# Mutations in a nanobody designed against a ribonuclease H-like protein

Target, a ribonuclease H-like protein from Dothideomycetidae: VFYCTSYETCERQAKLFLNEPIVGFDLEWETFASLKKHGAKQNVSLIQIASESQIGLFHVACFKGTTPEELMPPSLRTLLESESITKTGVNVVGDANRMRTFFQIEMKGLMELSHLYRIVRYSEQSPDMVNFKLCGLAMQVKDVLRLPLKKDETRVSRWSNKLNAQQIEYAAADAYAGFHLYHALENLRIVMDPRPPRPAFYE

Starting nanobody binder, numbered sequentially along the chain: QVQLQESGGGLVEAGGSLRLSCLGSGLSGPFVIMGWFRQAPGKEREFVASIWSLGGSTNYADSVKGRFTISRDNAKNTVYLQMSSLKPEDTAVYYCAGYATSVGLVWGQGTQVTVSS

In silico complex, binder last:
């Protein structure tokens, strides 16, 4: 896990993901942040990217700058905007809307895990439950990976301040679980008969 | 063939300590997540603890929190369970489990832990 608190370290680590076909993606922000009262740092404090071998925690709230340009290293922007690199997670459209609103980044290659999960679990026996509703990450991990995520209150903590060890572990685990959940669900999907199509990417 | 093998079980007095080990073999990389489950006679298998391959994130059942510690060595594909302050209620067969994308969930054969009062 690479906990990156500066523009320079984030740029260096983001480069390491540019050849990945798919990454786990998540955001953290201050629970009480609002567009009218709070800036980019409170509304997108932490960006988590996970591959098979690496987890990057890009803590933009700790950067010295204040503008979206000062808070977004070029390689991280390229990663987020690339349609050739899939970003997967739960409520990935909501995360993408935050990046658009506060960083003027148009994310591409978005794959919603909830939709893939429903296709895999419900297509054969309960096709009316194949819909666009969200399914929580923890529930999907318990059902599919069979080894549950940690239950704790870290998810509602202050994400704009320098992270403690528990926050780092929580944030890293969510993105990494999303990466592996995608592959687990995809492996289940490809052996289904008939094989359902993947969900559409968000644009 | 991907396999998990537990060791370190046995008989221990209440209040004592025991360390379980689980060795993975036949997998070309580390398990994504490894963990321990247990099954007491006449009960369903229950979750004990888990640990991710990256980040070191751990999870514990409430019944063992503060008494048991999970750790892993990715180079050896091995997971450990350090059990302290053991109670007769901890008596069970302890099963190692590991998830890897290429094979799914793999179970060990189990190791007996007996805590005498």
């Amino acid at each position: 896990v690479f906990y990156c608190t500066s523009y320079e370290t984030c740029e260096r680590q983001a480069k390491l993901f540019l050849n990945e076909p798919i990454v786990g993606f998540d955001l953290e922000w201050e629970t009480f942040a609002s567009l009218k009262k709070h800036g980019a740092k409170q509304n997108v404090s932490l960006i988590q990217i996970a591959s098979e071998s690496q987890i990057g925690l890009f803590h933009v709230a700790c950067f010295k700058g204040t503008t979206p340009e000062e808070l977004m290293p070029p390689s991280l922007r390229t990663l987020l905007e690339s349609e050739s690199i899939t970003k997967t997670g739960v409520n990935v459209v909501g995360d993408a809307n935050r990046m658009r609103t506060f960083f003027q980044i148009e994310m591409k290659g978005l794959m919603e895990l909830s939709h893939l999960y429903r296709i895999v679990r419900y297509s054969e026996q309960s096709p009316d439950m194949v819909n666009f509703k969200l399914c929580g990450l923890a529930m999907q991990v318990k059902d599919v990976l069979r080894l549950p995520l940690k239950k704790d209150e870290t998810r509602v903590s202050r994400w704009s301040n320098k992270l403690n060890a528990q926050q780092i572990e929580y944030a890293a685990a969510d993105a990494y679980a999303g990466f592996h959940l995608y592959h687990a669900l995809e492996n289940l999907r490809i052996v289904m008969d008939p094989r359902p199509p993947r969900p559409a990417f968000y644009e | 063939q991907v396999q998990l093998q537990e060791s370190g079980g046995g008989l221990v007095e209440a209040g004592g300590s025991l360390r379980l080990s689980c060795l993975g073999s036949g997998l070309s990389g580390p398990f994504v997540i490894m963990g321990w489950f247990r099954q007491a006679p006449g009960k369903e298998r229950e979750f004990v603890a888990s640990i991710w391959s990256l980040g070191g994130s751990t999870n514990y059942a409430d019944s063992v929190k503060g008494r048991f510690t999970i750790s892993r060595d990715n180079a050896k594909n091995t997971v450990y369970l350090q059990m302290s302050s053991l109670k007769p209620e901890d008596t069970a067969v302890y099963y190692c489990a590991g998830y890897a994308t290429s094979v799914g969930l793999v179970w060990g054969q189990g190791t007996q832990v007996t805590v005498s009062s």

All structures and effects on binding were computed from predicted complexes, and none was measured.

## Design 1: L to F at position 105

Mutating L to F at position 105, in CDR3, greatly improved predicted binding over the starting nanobody. The leucine had packed against target R146, whereas the phenylalanine reached both R146 and L147. Binder F47 also gained contact with L147. The broad ring probably covered the nonpolar parts of this target loop more fully. This design became the running best.

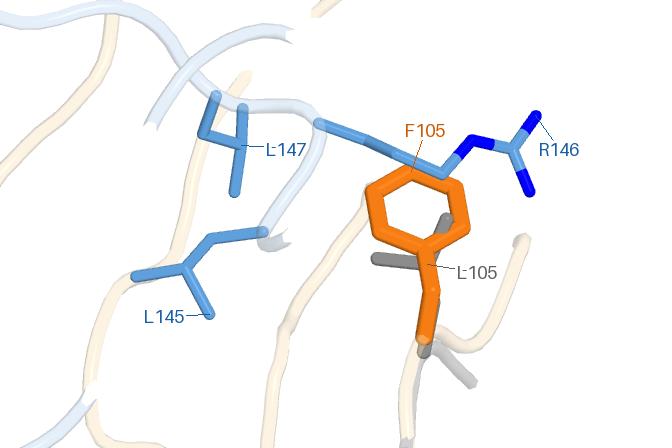
L to F at position 105 beside target L145, R146 and L147, with the old side chain gray, the new one orange and target residues blue. These views use one predicted model apiece and draw its polar contacts as dashes; only those that persist from model to model count as bonds in the text.

## Design 2: G to K at position 55

The calculation strongly disfavored G to K at position 55, in CDR2. The glycine had only grazed target V1 and E169. The lysine grazed V1 alone and formed no salt bridge with E169, while binder L54 lost contact with target Q54. A long side chain may have disturbed the loop without gaining anything in return. The running best was retained.

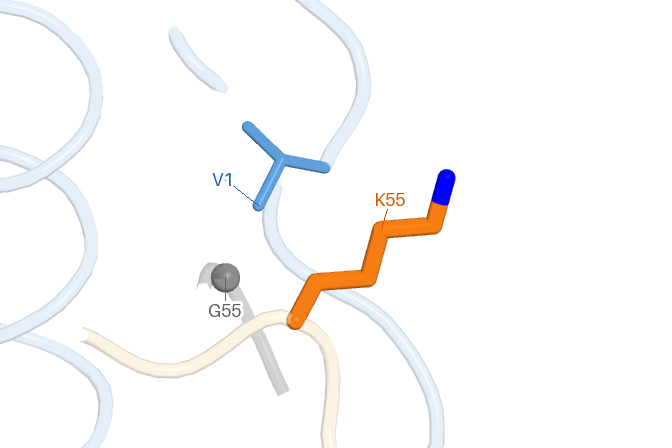
G to K at position 55, with target V1.

## Design 3: G to F at position 35

With G to F at position 35, in CDR1, predicted binding was sharply reduced. The glycine had lain at the edge of contact with target L147, and the mutant could not be placed reliably on the target. The ring may have occupied space that L147 needed. The mutation was dropped.

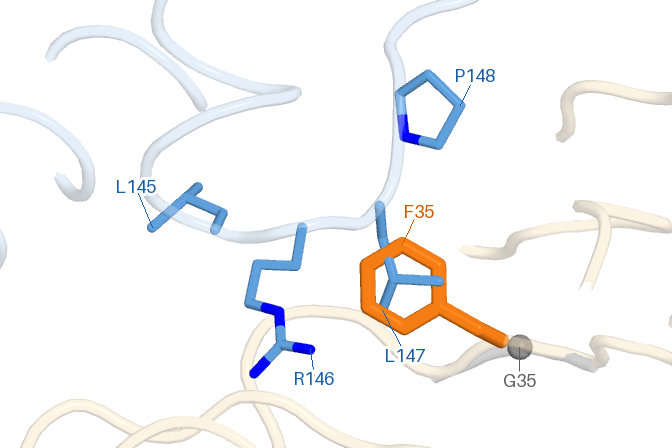
G to F at position 35, overlaid on the earlier design's pose, with target L145, R146, L147 and P148.

## Design 4: L to F at position 54

L to F at position 54, in CDR2, was strongly disfavored by the calculation. The leucine had rested against target S53, Q54, I55 and Y176, of which the phenylalanine kept only I55 and Y176. Binder S50 gained a hydrogen bond to the backbone of target P148, but binder F47 lost contact with target L147. The flat ring apparently fitted this site less well than the branched leucine, which was kept.

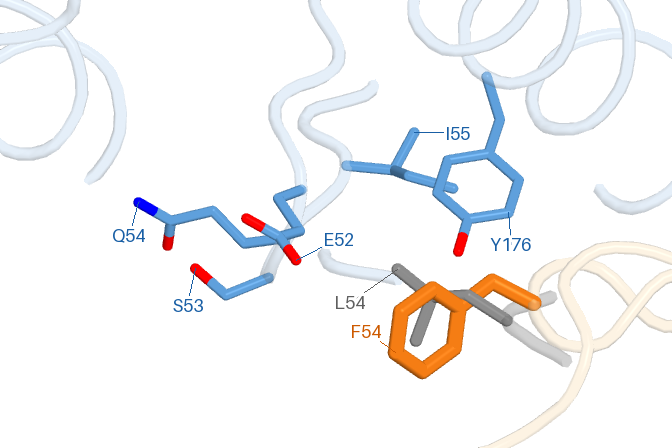
L to F at position 54, with target E52, S53, Q54, I55 and Y176.

## Design 5: L to W at position 54

Predicted binding fell far below that of the running best with L to W at position 54. The leucine's packing between target residues 53–55 and Y176 gave way to an uncertain binding mode. Together with the phenylalanine result, this suggested that the site needed a particular shape more than additional hydrophobic bulk. Leucine again remained.

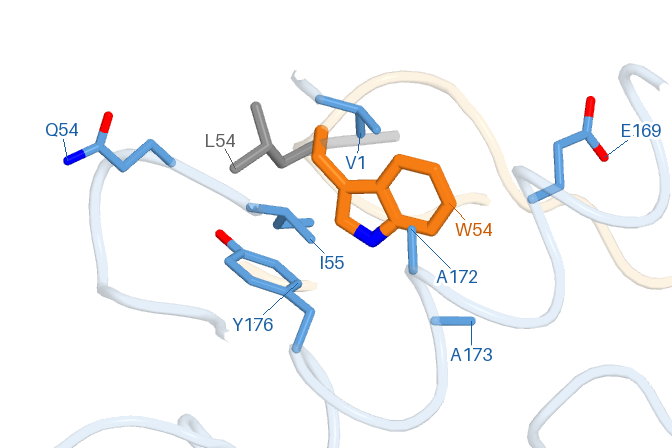
L to W at position 54, with target residues including Q54, I55, A172, A173 and Y176.

## Design 6: G to A at position 55, S to K at position 57, N to I at position 59 and Y to F at position 99

This design combined G to A at position 55, S to K at position 57 and N to I at position 59, all in CDR2, with Y to F at position 99 in CDR3. Predicted binding was improved.

Where glycine had made only marginal contact, binder A55 packed against A172 and A173 in a target helix. Binder K57 kept the serine's contact with target E169, extended to Y170 and A173, and hydrogen-bonded to the backbone of L149. Binder I59 gave up the asparagine's hydrogen bonds to the backbone of target P148 and L149 but lay along the loop from P148 to K151. Binder F99 packed against target L145 and A184, as the tyrosine had.

Elsewhere, binder W52 gained a hydrogen bond to the backbone of target P148, binder D62 formed a salt bridge with target K151, and binder V32 reached target Y176. Binder F47 lost contact with target L147. Broader packing on the helix and loop may have explained the gain, although no single mutation could be credited. All four were carried into the new running best.

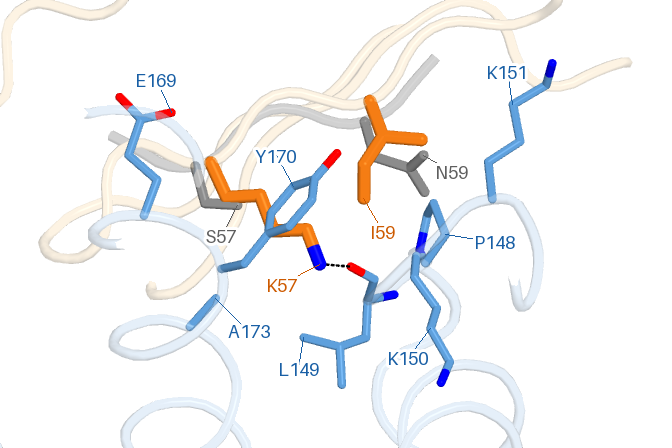
N to I at position 59 and S to K at position 57, with target P148 to K151, E169, Y170 and A173.

## Design 7: S to R at position 50

Changing S to R at position 50, in CDR2, greatly reduced predicted binding. The serine had lightly touched target L147 and P148, and no dependable complex emerged with arginine. These nonpolar residues offered no partner for a charge and probably little room for a long side chain. The running best was unchanged.

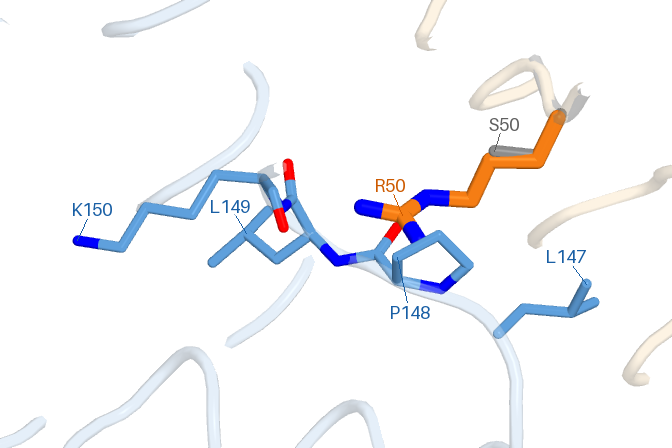
S to R at position 50, overlaid on the earlier design's pose, with target L147, P148, L149 and K150.

## Design 8: V to L at position 32, S to W at position 53, F to M at position 99 and T to L at position 101

Together, V to L at position 32 (CDR1), S to W at position 53 (CDR2), F to M at position 99 and T to L at position 101 (both CDR3) were strongly disfavored by the calculation.

In the running best, binder V32 had packed against target Y176 and H180, binder S53 had hydrogen-bonded to Y176, and binder F99 had contacted target L145 and A184. Binder T101 had hydrogen-bonded to target H180, packed against H183 and made a backbone hydrogen bond to N187. The mutant had no reliable pose. Removing hydroxyl groups and adding bulk along one target helix could both have contributed, but the effects could not be separated. None of the mutations was kept.

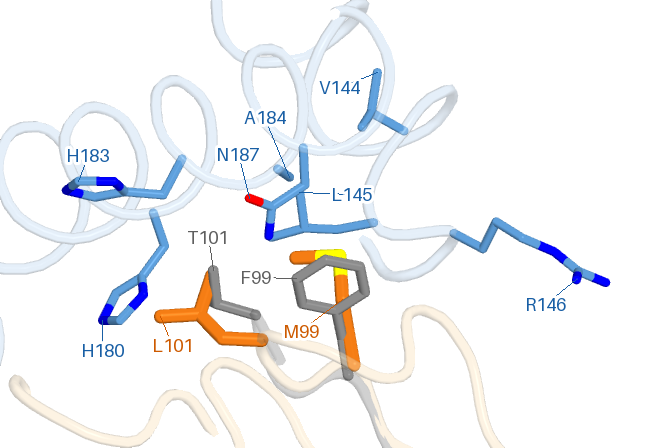
T to L at position 101 and F to M at position 99, overlaid on the earlier design's pose, with target residues including L145, H180, H183, A184 and N187.

## Design 9: A to I at position 55

A to I at position 55 reduced predicted binding. The alanine had sat against target A172 and A173, whereas the isoleucine contacted A173 and V1. Binder V32 also lost contact with target Y176. Target alanines leave a helix backbone close to the surface, so a methyl group may have allowed a closer approach than either isoleucine or the earlier lysine. Alanine was retained.

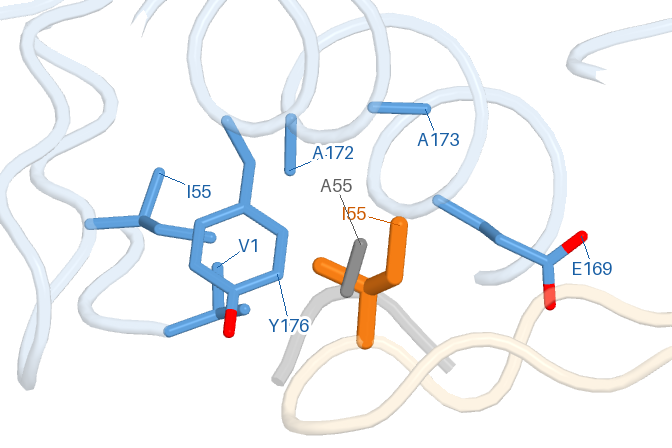
A to I at position 55, with target residues including V1, A172, A173 and Y176.

## Design 10: S to M at position 50

The calculation strongly disfavored S to M at position 50. The serine's slight contact with target L147 and P148 was replaced by a poorly defined complex. Because uncharged methionine shared the fate of arginine, size seemed a likelier cause than charge. Serine stayed in the running best.

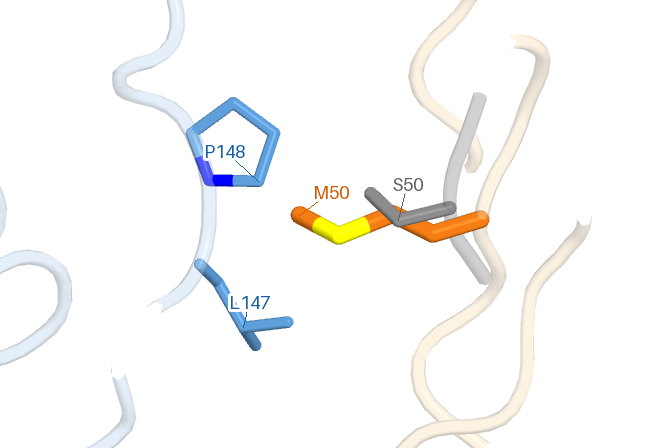
S to M at position 50, with target L147 and P148.

## Design 11: K to E at position 57

Predicted binding was essentially unchanged by K to E at position 57. The glutamate hydrogen-bonded to the backbone of target K150 instead of L149, kept the packing on E169 and A173, and exchanged contact with Y170 for K150. Binder T58 gained a backbone hydrogen bond to target K150 and binder S50 packed against target P148, while the salt bridge between binder D62 and target K151 disappeared. These changes appeared to offset one another, and the sign of the charge seemed to matter little despite the nearby E169. The running best kept its lysine.

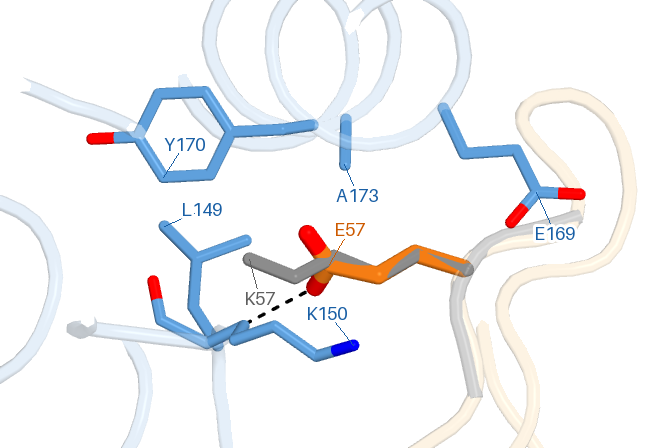
K to E at position 57, with target L149, K150, E169, Y170 and A173.

## Design 12: F to P at position 99

F to P at position 99 caused a large reduction in predicted binding. The phenylalanine had spanned target L145 and A184, which lie in separate helices, and the proline variant could not be positioned with confidence. Proline probably lacked the reach to span them and may also have distorted the base of CDR3. It was not adopted.

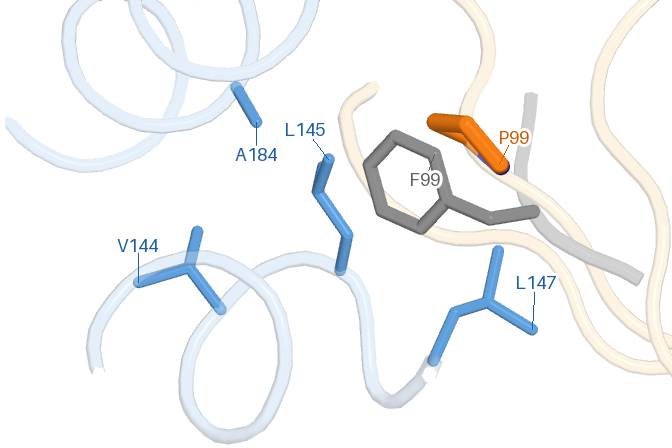
F to P at position 99, with target V144, L145, L147 and A184.

## Design 13: G to L at position 98

With G to L at position 98, in CDR3, the design was strongly disfavored by the calculation. The glycine had just brushed target L147, and the leucine variant had no well-defined binding mode. As at binder positions 35 and 50, the added side chain may have crowded L147. Glycine was kept.

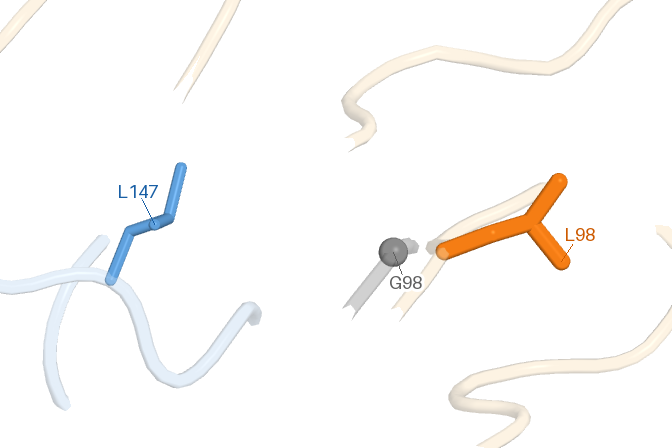
G to L at position 98, with target L147.

## Design 14: L to P at position 54

Predicted binding was greatly reduced by L to P at position 54. In the running best, the leucine packed against target S53, I55 and Y176, but proline yielded no trustworthy pose. Its short ring probably could not reproduce that packing and may have constrained CDR2. The mutation was discarded.

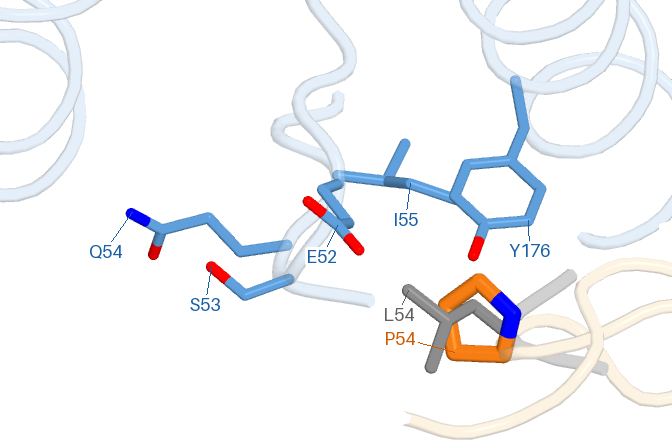
L to P at position 54, with target E52, S53, Q54, I55 and Y176.

## Design 15: G to S at position 35

The calculation strongly disfavored G to S at position 35. The glycine had no consistent target contact in the running best, yet the serine variant's placement was uncertain, so lost contacts did not explain the result. Given the similar outcome with phenylalanine, the space near target L147 or the binder's own fold may have required glycine. The running best was retained.

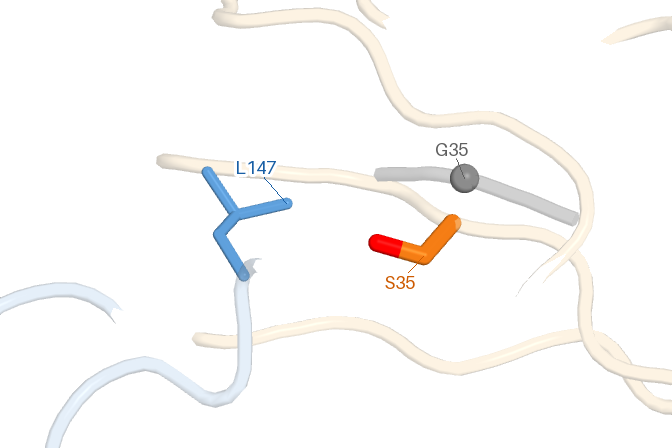
G to S at position 35, with target L147.

## Design 16: F to L at position 105

Reverting F to L at position 105 reduced predicted binding. Both side chains packed against target R146 and L147 in this background, so the identity of the contacts did not account for the difference. The result agreed with design 1 and suggested that the ring covered these residues more effectively. Phenylalanine was kept.

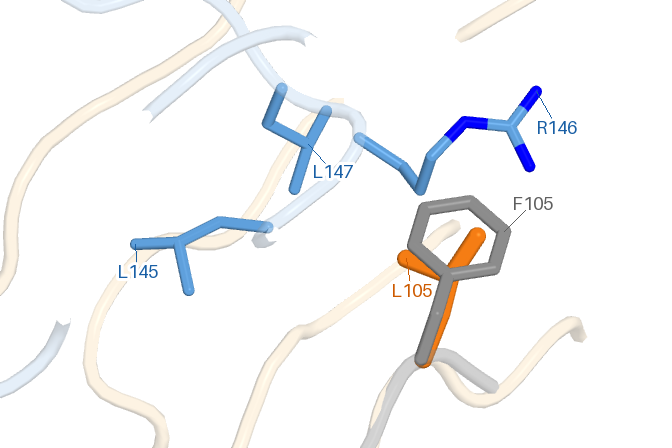
F to L at position 105, with target L145, R146 and L147.

## Design 17: L to S at position 54

L to S at position 54 was strongly disfavored by the calculation. The leucine had contacted target S53, I55 and Y176, whereas serine gave no reliable complex. Aromatic, cyclic and small polar replacements had now all fared poorly, suggesting that the site depended on the size and shape of leucine as well as its hydrophobicity. The running best did not change.

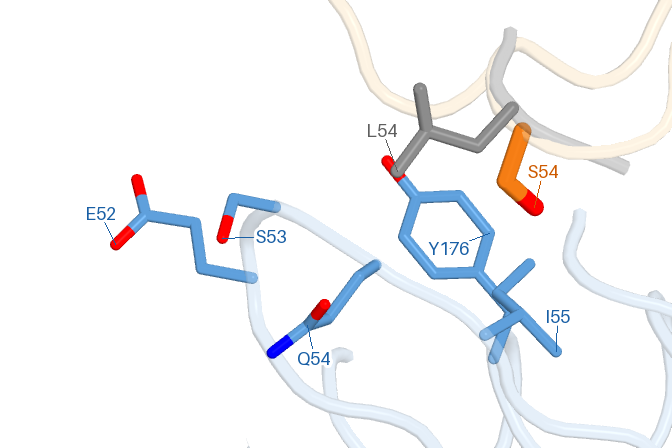
L to S at position 54, overlaid on the earlier design's pose, with target E52, S53, Q54, I55 and Y176.

## Design 18: I to T at position 33

Mutating I to T at position 33, in CDR1, improved predicted binding. The threonine packed against target L147, as the isoleucine had, and binder W52 gained packing against target P148. Threonine is also β-branched but smaller, and it may have let the target loop settle closer to W52. Its hydroxyl showed no hydrogen bond to the target. This design became the running best.

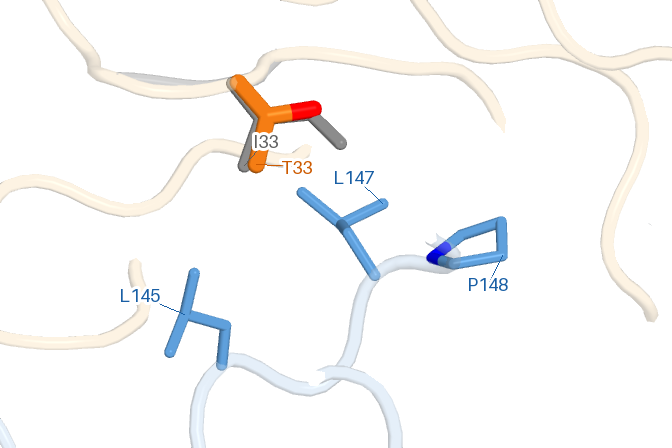
I to T at position 33, with target L145, L147 and P148.

## Final design

Design 18 was the best overall, with a confidently modelled interface and greatly improved predicted binding relative to the starting nanobody. It carried L to F at position 105, the four mutations of design 6, and I to T at position 33.

Final sequence: QVQLQESGGGLVEAGGSLRLSCLGSGLSGPFVTMGWFRQAPGKEREFVASIWSLAGKTIYADSVKGRFTISRDNAKNTVYLQMSSLKPEDTAVYYCAGFATSVGFVWGQGTQVTVSS

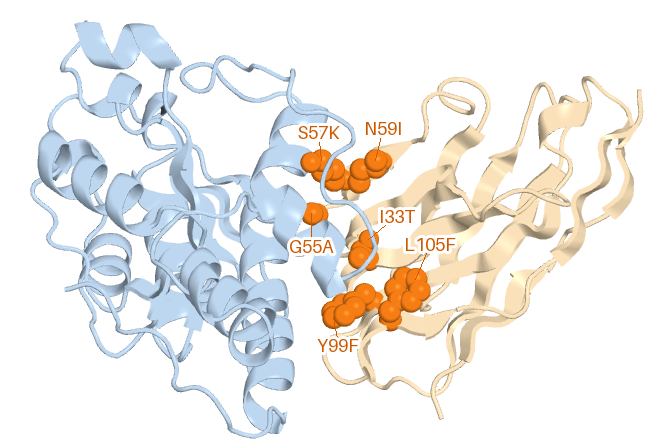
The final complex, with the target pale blue, the binder pale orange and side chains that differ from the start shown as orange spheres.

## What the predictions favored against this target

The predictions favored close, largely nonpolar packing around the target segment from L145 to K151. Binder T33, F37 and F105 surrounded target L147, with threonine preferred to isoleucine at position 33 and phenylalanine to leucine at position 105. Binder F47 contacted target P148, and binder I59 lay along P148 to K151. Binder W52, which was never varied, linked this loop to the helices, packing against target V141, L145, P148, L149, Y176 and A177 and hydrogen-bonding to the P148 backbone.

Along the target helix from E169 to N187, the calculation favored leucine at binder position 54 against Y176 and a small side chain at position 55 against A172 and A173. Position 57 accepted a long side chain of either charge that could hydrogen-bond to the target loop's backbone. An aromatic ring at position 99 spanned target L145 and A184. Binder V32 packed against target Y176 and H180, and binder T101 hydrogen-bonded to H180 and N187, although neither was tested alone.

The predictions disfavored every tested replacement of binder L54, bulky residues at position 55 and proline at position 99. They also disfavored enlarging binder G35, S50 or G98, which made little contact themselves but appeared to leave room for target L147 and P148.